# Reading a minibinder's interface with an I36 peptidase inhibitor

One leucine stands out at this site. It lies on a loop of the target, a protein of peptidase inhibitor family I36, and nonpolar side chains of a 65-residue helical minibinder gather around it.

Target sequence: MTRSPAVRRLTGVALAATAVTGLTLTTAGPASAATNKNGNVESGEFGLYYNSNYAGCVFDLLNSDGNFSGDYFRSSTSSQTCPGQGQSTDNNTASYWNRDVTAWEVYTKAGRAGIEGYLPLGYYGNASVTFKNEISSAYYF

Starting binder sequence: QLSELLEEIQKFVEEVKKEYPDPDEQLKIIFENIPALKKFHEKHNGEVGEMTAKEFIELLLKELQ

Backbone model:
């Protein structure tokens, strides 16, 4: 008897099992080369903005950061400035963009301490009153 | 079960990451193939602040109905 293909159970999630039929990888090339903390939210990064509504300078994270107090908002180019430039990123975030498939958690104290907030993949939005200008660390999952 | 939903999503995400190296493209594929996540994103992004993982799952389950 032929070996059955492994039975795959898709329980509880309506993966619209669109068989990706006939999709040949036409090459996107290698993954985007994101640069940690360069003032630009690149593909695969988590962005923490100085102002609400994704405005002002952005603190862009490719990696978890356990202490924001050593980092400062910067412009992505030397020829332009952005609101918040030169200010500490600690306790100074007003909005987010999680430009990655990994969830991120933000914390009101350094070292994954204080109050935890969960930001799912692809989420963007403004910080709540609990987190606005209170965030001191962030970790990806 | 709630944890099963998260695990199934994570398994699919890992599968997509193997096939598509660009996170922007990964997000697109994931949302196209998990309607509850797409509905959550359309309905709650921009308005819902930080939540717990439990709250995220509960909101996601409502989109499955």
């Amino acid at each position: 008897m032929t070996r059955s293909p492994a039975v795959r159970r898709l329980t509880g999630v309506a993966l619209a099992a669109t068989a990706v039929t006939g999709l040949t990888l036409t090459t996107a090339g290698p993954a985007s080369a994101a640069t940690n903390k360069n003032g630009n939210v690149e593909s695969g990064e988590f962005g923490l903005y100085y102002n609400s509504n994704y405005a002002g300078c952005v603190f862009d994270l490719l990696n978890s950061d356990g202490n924001f107090s050593g980092d400062y908002f910067r412009s992505s180019t030397s020829s332009q400035t952005c609101p918040g430039q030169g200010q500490s990123t600690d306790n100074n975030t007003a909005s987010y963009w999680n430009r990655d498939v990994t969830a991120w958690e933000v914390y009101t104290k350094a070292g994954r301490a204080g109050i935890e907030g969960y930001l799912p993949l692809g989420y963007y939005g403004n910080a709540s009153v609990t987190f606005k200008n209170e965030i001191s660390s962030a970790y990806y999952f | 079960q709630l944890s099963e939903l998260l695990e199934e999503i994570q398994k699919f995400v890992e599968e997509v990451k193997k096939e598509y190296p660009d996170p922007d493209e990964q997000l697109k594929i994931i949302f196209e193939n998990i309607p509850a996540l797409k509905k959550f994103h359309e309905k709650h992004n921009g308005e819902v602040g930080e939540m717990t993982a439990k709250e995220f799952i509960e909101l996601l389950l409502k989109e499955l109905q």

All structures and binding outcomes here come from computation, not experiment.

The leucine is the target's L121, met by binder L27, I30 and L37. To one side, binder D24 pairs with the target's R99. To the other, a binder loop runs along the target's Y118 to Y124. Each mutant is built on the current lead, initially the starting design, and compared with it.

## Helix 2 and the loop beside the target's tyrosines

Should E19Y+L27Y go into affinity maturation? No, it is predicted to undermine binding. In helix 2, L27 rests against the target's D100, V101, L121 and G122. Tyrosine keeps these neighbors and adds hydrogen bonds to the target's backbone, but the binder shifts and loses hydrogen bonds to target S43. The ring may be too bulky here. Position 19, in helix 1, only grazes target L25 either way.

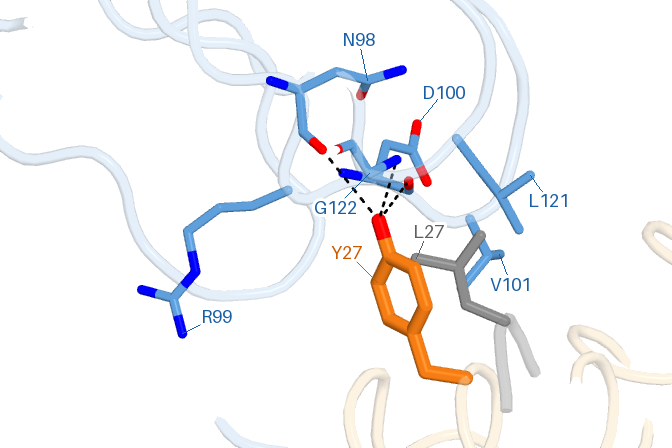
L27Y, with the old side chain gray, the new one orange, and target N98, R99, D100, V101, L121 and G122 blue. Each close-up shows one of several predicted models, with close polar atoms joined by dashes; a bond that most other predictions lack is treated as absent in the text.

If we introduce L2M+N45F, should we expect the binder to improve? Yes, improvement is expected, and this mutant becomes the current lead. Loop residue N45 touches the target's Y123 and Y124, while phenylalanine also reaches P120 and G122. An aromatic ring plausibly suits this largely nonpolar patch better than a small amide. Position 2 has no lasting target contact, although the changes are not tested separately.

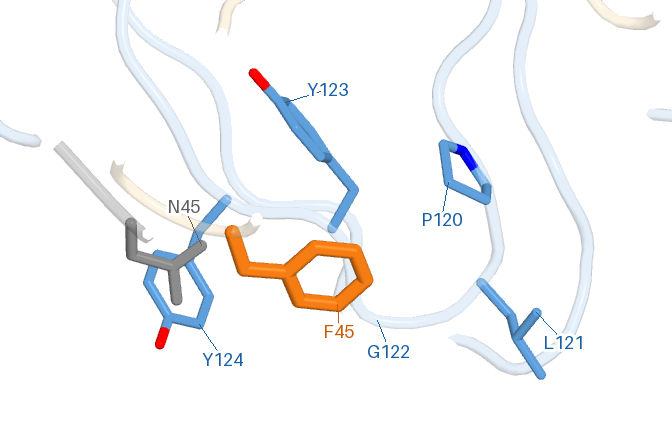
N45F beside target residues P120 to Y124.

Relative to the current lead, is D24E+F40W a tighter or a looser binder? Much looser, by prediction. D24, in helix 2, hydrogen-bonds to the target's S43 and forms a salt bridge with its R99. Glutamate keeps the charge but holds neither partner in the shifted pose, suggesting that length matters. In helix 3, W40 leans on target P120, which F40 only brushes, so its bulk could also contribute to the shift.

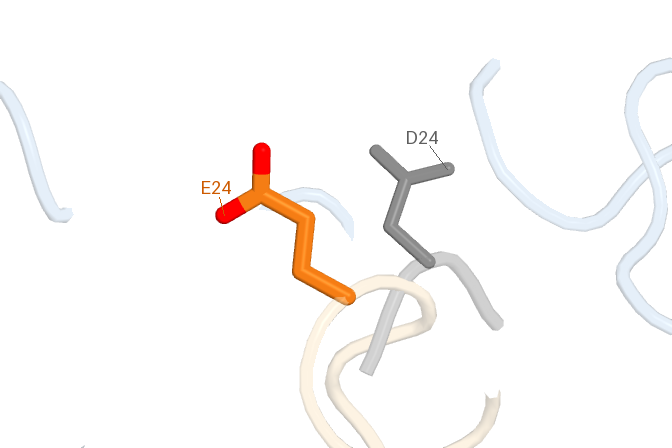
D24E, with the old binder overlaid on the new pose.

## Flanking helices and the surface around the target's P120

Does E19K+Y20E belong in affinity maturation? It is optional, since predicted binding is about the same, and the current lead stays. These positions, at the end of helix 1 and in the following loop, have no stable target contact before or after. That probably explains why new charges are tolerated, even as the pose moves and binder Q26 meets target V101.

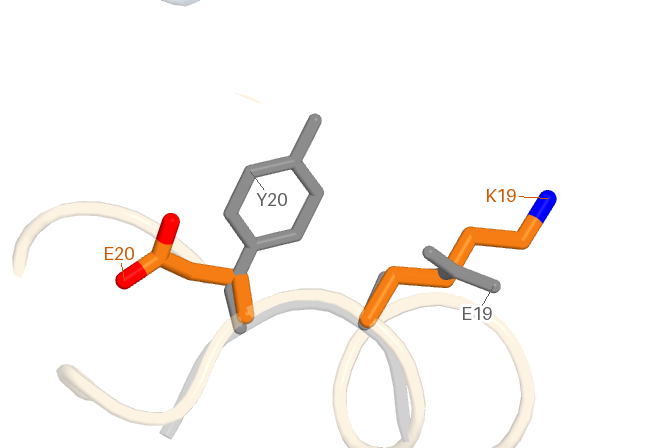
E19K and Y20E, with the old binder overlaid on the new pose.

Would introducing F40Y+M51R improve the binder? No, expect a steep decline. Loop residue M51 shares a backbone hydrogen bond with the target's Y118 and lies against its P120, which binder F40 skims. Both changes bring polar groups toward that nonpolar ring, a possible mismatch. The mutant cannot be placed reliably on the target, however, so no new contacts can confirm this.

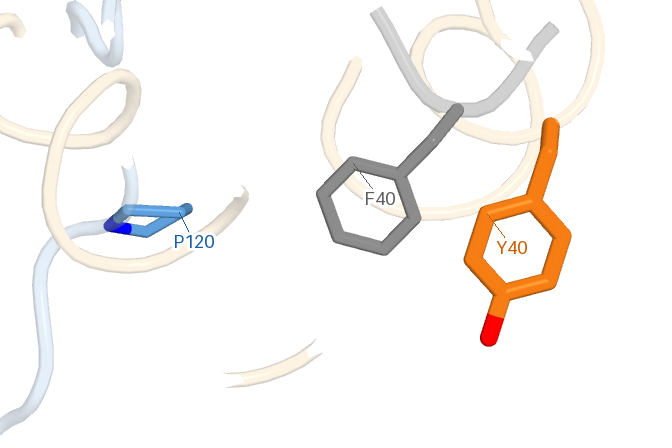
F40Y near target P120, with the mutant overlaid on the earlier design's pose.

Is E15Y+F56A tighter or looser than the current lead? It is predicted to be far looser. F56, in helix 4, covers the target's Y118 and P120, whereas alanine reaches only Y118. The binder moves, and its G46 loses a backbone hydrogen bond to target Y124. Lost aromatic packing is a likely cause, though the new Y15 in helix 1, which grazes target A16 and V20, may share responsibility.

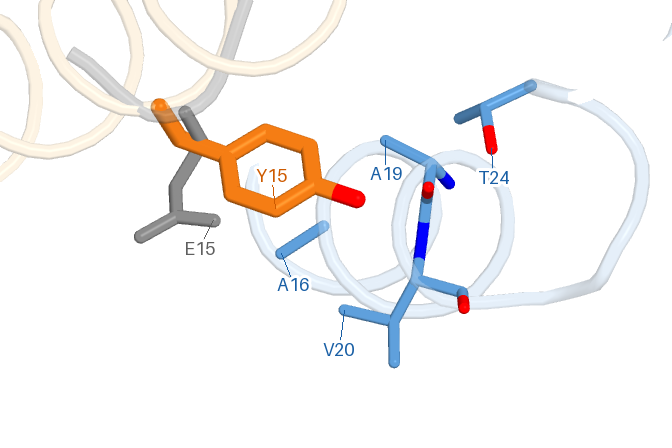
E15Y near target A16, A19, V20 and T24, with the old binder overlaid on the new pose.

## The site around the target's Y96 and S128

Should I29M+E50N advance to affinity maturation? No, it weakens predicted binding. From the binder's loop, E50 hydrogen-bonds to the target's Y96 and S128 and nestles against its G117, L119 and F131. The shorter, neutral asparagine only brushes S128 and F131, and the pose shifts. Position 29 has no lasting target contact either way, so lost reach or charge at position 50 is the likelier explanation.

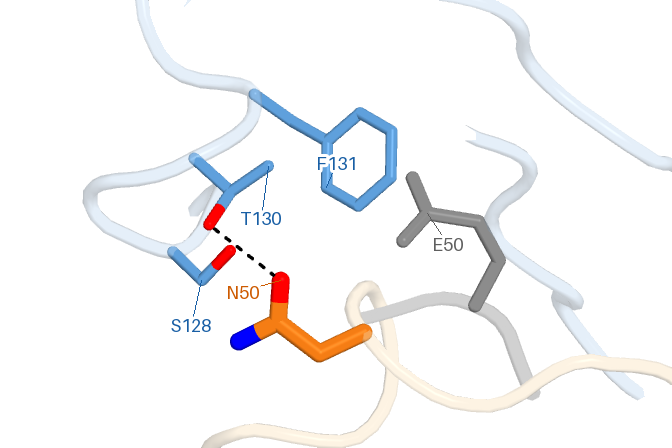
E50N near target S128, T130 and F131, with the old binder overlaid on the new pose.

Can we expect an improvement from L37M+E50A? No, a large decline is predicted. Position 37, in helix 3, contacts the target's L121 with either side chain. Alanine at position 50 gives up the hydrogen bonds to target Y96 and S128 and scarcely reaches F131. The binder's loop also rearranges, with H44 and E47 replacing V48 and G49 as partners of target Y123. The glutamate may help hold this loop in register.

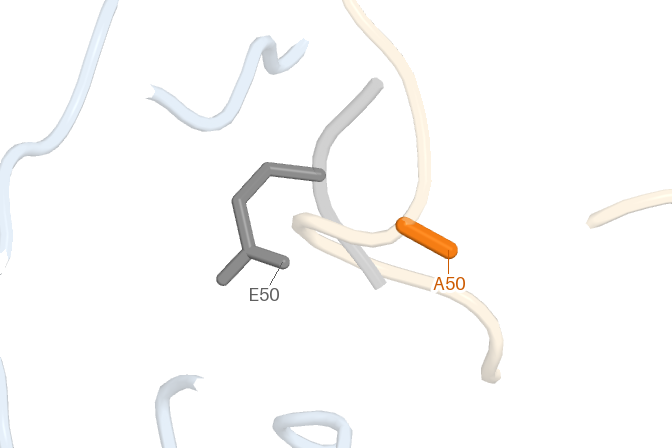
E50A, with the old binder overlaid on the new pose.

## The face of helix 2 and the acidic contacts

Compared with the current lead, does P23L+L27I bind more tightly or more loosely? Far more loosely, the prediction says. P23 begins helix 2 against the target's S43 and G44, and L27 fits between the target loops bearing V101 and L121. Replacing proline frees the backbone, while isoleucine branches closer to it than leucine does. Either could spoil the fit, but without a dependable pose the cause stays open.

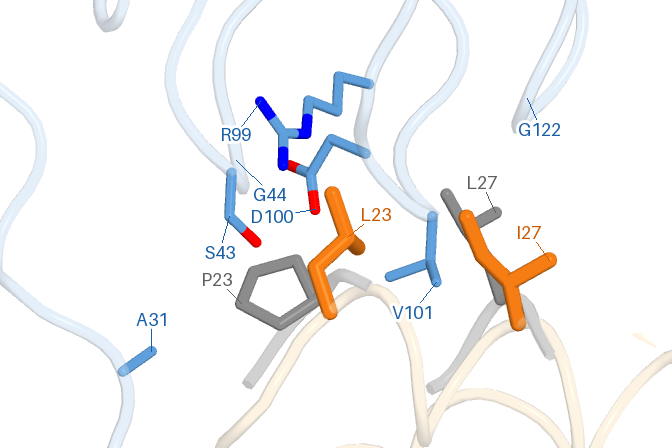
P23L and L27I near target S43, G44, R99, D100, V101 and G122, overlaid on the earlier design's pose.

Is P23S+L27S worth taking into affinity maturation? No, it is expected to undermine binding severely. Binder S23 makes a hydrogen bond to the backbone of target S43 in place of proline's packing. Binder S27 retains only a glancing contact with target V101, and in the shifted pose binder V13 and K17 leave that valine. Serine is probably too small and polar to replace the leucine, though neither change is isolated.

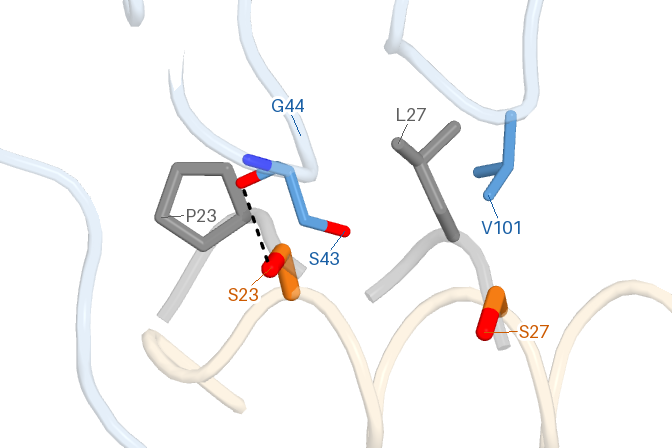
P23S and L27S near target S43, G44 and V101, with the old binder overlaid on the new pose.

If we make E19D+I30M, should the binder improve? No, expect a sharp drop. I30, in helix 2, spans the target's V101 and L121, but methionine touches only V101. The pose shifts, and binder K17 loses that valine. Position 19 remains without steady contact, which points tentatively to position 30: a flexible chain may fill this space less well than a compact, branched one.

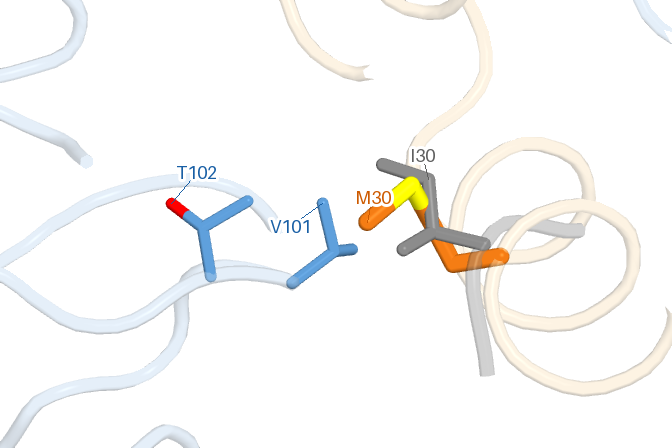
I30M near target V101 and T102, with the old binder overlaid on the new pose.

Does D24Y+E50W give a tighter or a looser binder than the current lead? A much looser one, as computed. Large aromatics replace the acids that engage the target's S43 and R99 on one side and its Y96 and S128 on the other. No trustworthy pose emerges, so lost polar bonds and crowding are only plausible explanations.

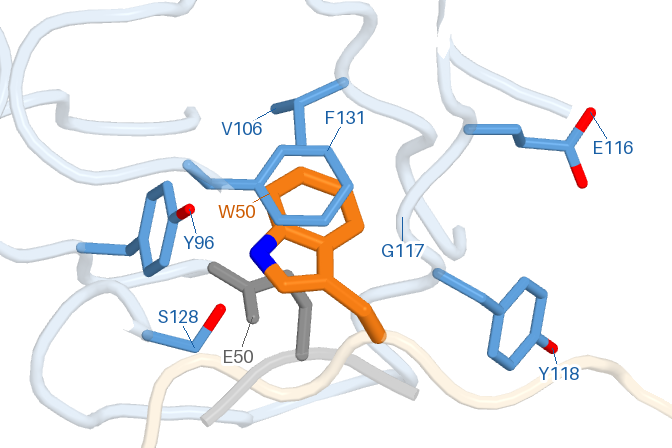
E50W near target Y96, G117, S128 and F131, overlaid on the earlier design's pose.

## The binder loop along the target's strands

Should affinity maturation include E8F+F45Y? Yes, it is predicted to boost binding, and this mutant becomes the current lead, keeping L2M. Tyrosine preserves the ring's packing against the target's P120, G122, Y123 and Y124, and adds a hydrogen bond to the backbone of L121 as the pose adjusts. That bond is an attractive explanation. Position 8, in helix 1, has no stable target contact, but its contribution cannot be excluded.

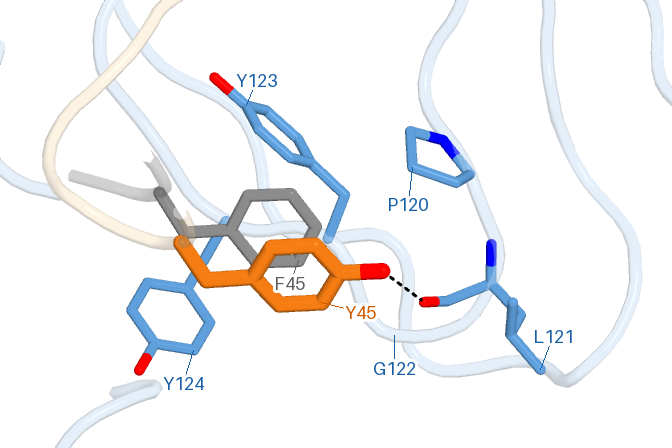
F45Y beside target residues P120 to Y124.

Should we expect F31R+Y45Q to improve the binder? No, a large decline is expected. F31, in helix 2, rests on the target's L121, and binder Y45 covers the adjoining patch. Arginine would bring charge to a leucine, and glutamine lacks a flat ring. Lost nonpolar coverage is a reasonable guess, although the mutant's placement is too uncertain to show it.

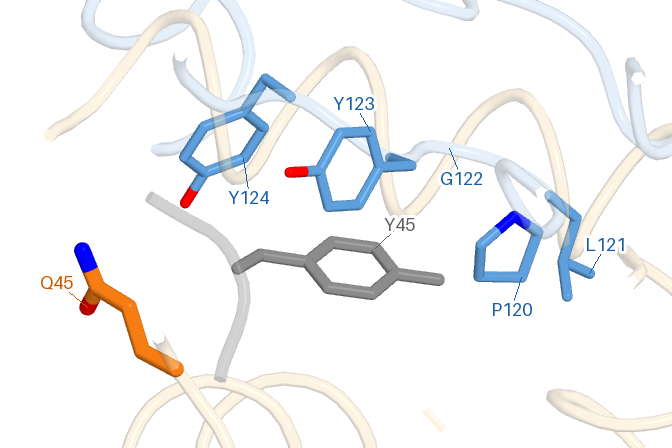
Y45Q beside target P120 to Y124, overlaid on the earlier design's pose.

Against the current lead, is E32P+V48F tighter or looser? Far looser in the prediction, with no reliable bound arrangement. E32 has no lasting target contact, and loop residue V48 bonds to target Y123 through its backbone, so the contacts do not explain the result. Proline could distort helix 2, or phenylalanine could crowd the loop.

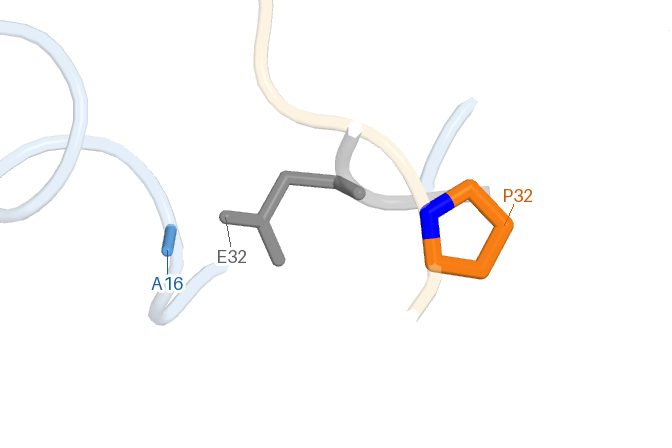
E32P near target A16, overlaid on the earlier design's pose.

Does K28R+E50A merit a place in affinity maturation? No, modelled binding falls steeply. In helix 2, R28 gains only a faint contact with target L23. A50 again forfeits the hydrogen bonds to the target's Y96 and S128, and binder M51 slips off target P120 as the pose moves. E50A fares badly alongside different companion changes, which strengthens the inference that the glutamate matters.

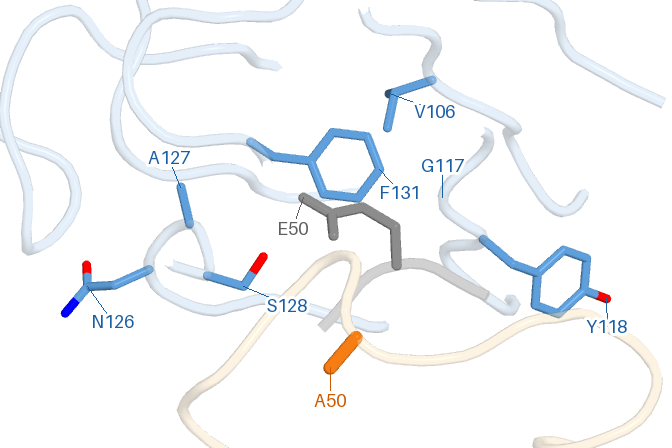
E50A near target V106, G117, Y118, A127, S128 and F131.

## The whole interface

The best design overall carries L2M+E8F+N45Y relative to the start. It is predicted to bind better than the starting design, and its interface is modelled with confidence.

Final binder sequence: QMSELLEFIQKFVEEVKKEYPDPDEQLKIIFENIPALKKFHEKHYGEVGEMTAKEFIELLLKELQ

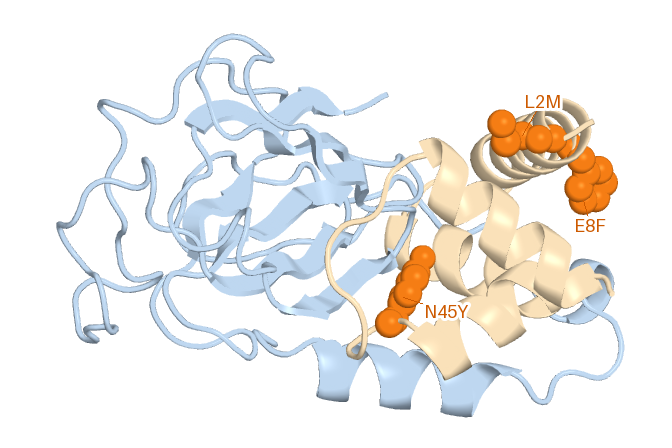
The final complex, with the target pale blue, the binder pale orange, and side chains that differ from the start as orange spheres.

The predictions favor a closely fitted nonpolar center. Binder L27 and I30 span the target's V101 and L121, with binder F31 alongside, while binder M51 and F56 cover the surface at target Y118 and P120. At binder position 45 they favor an aromatic ring, especially a tyrosine that can also bond to the target's backbone. Acids flank this center: aspartate at binder position 24 for target S43 and R99, and glutamate at position 50 for target Y96 and S128.

Because the changes come in pairs, each preference is an inference. Taken together, the predictions argue against resizing either acid, reshaping the side chains at binder positions 27 and 30, replacing P23, or stripping rings from the nonpolar center and adding charge to it. They favor leaving helix 2 intact and keeping the binder loop's backbone hydrogen bonds to the target's Y118, Y123 and Y124.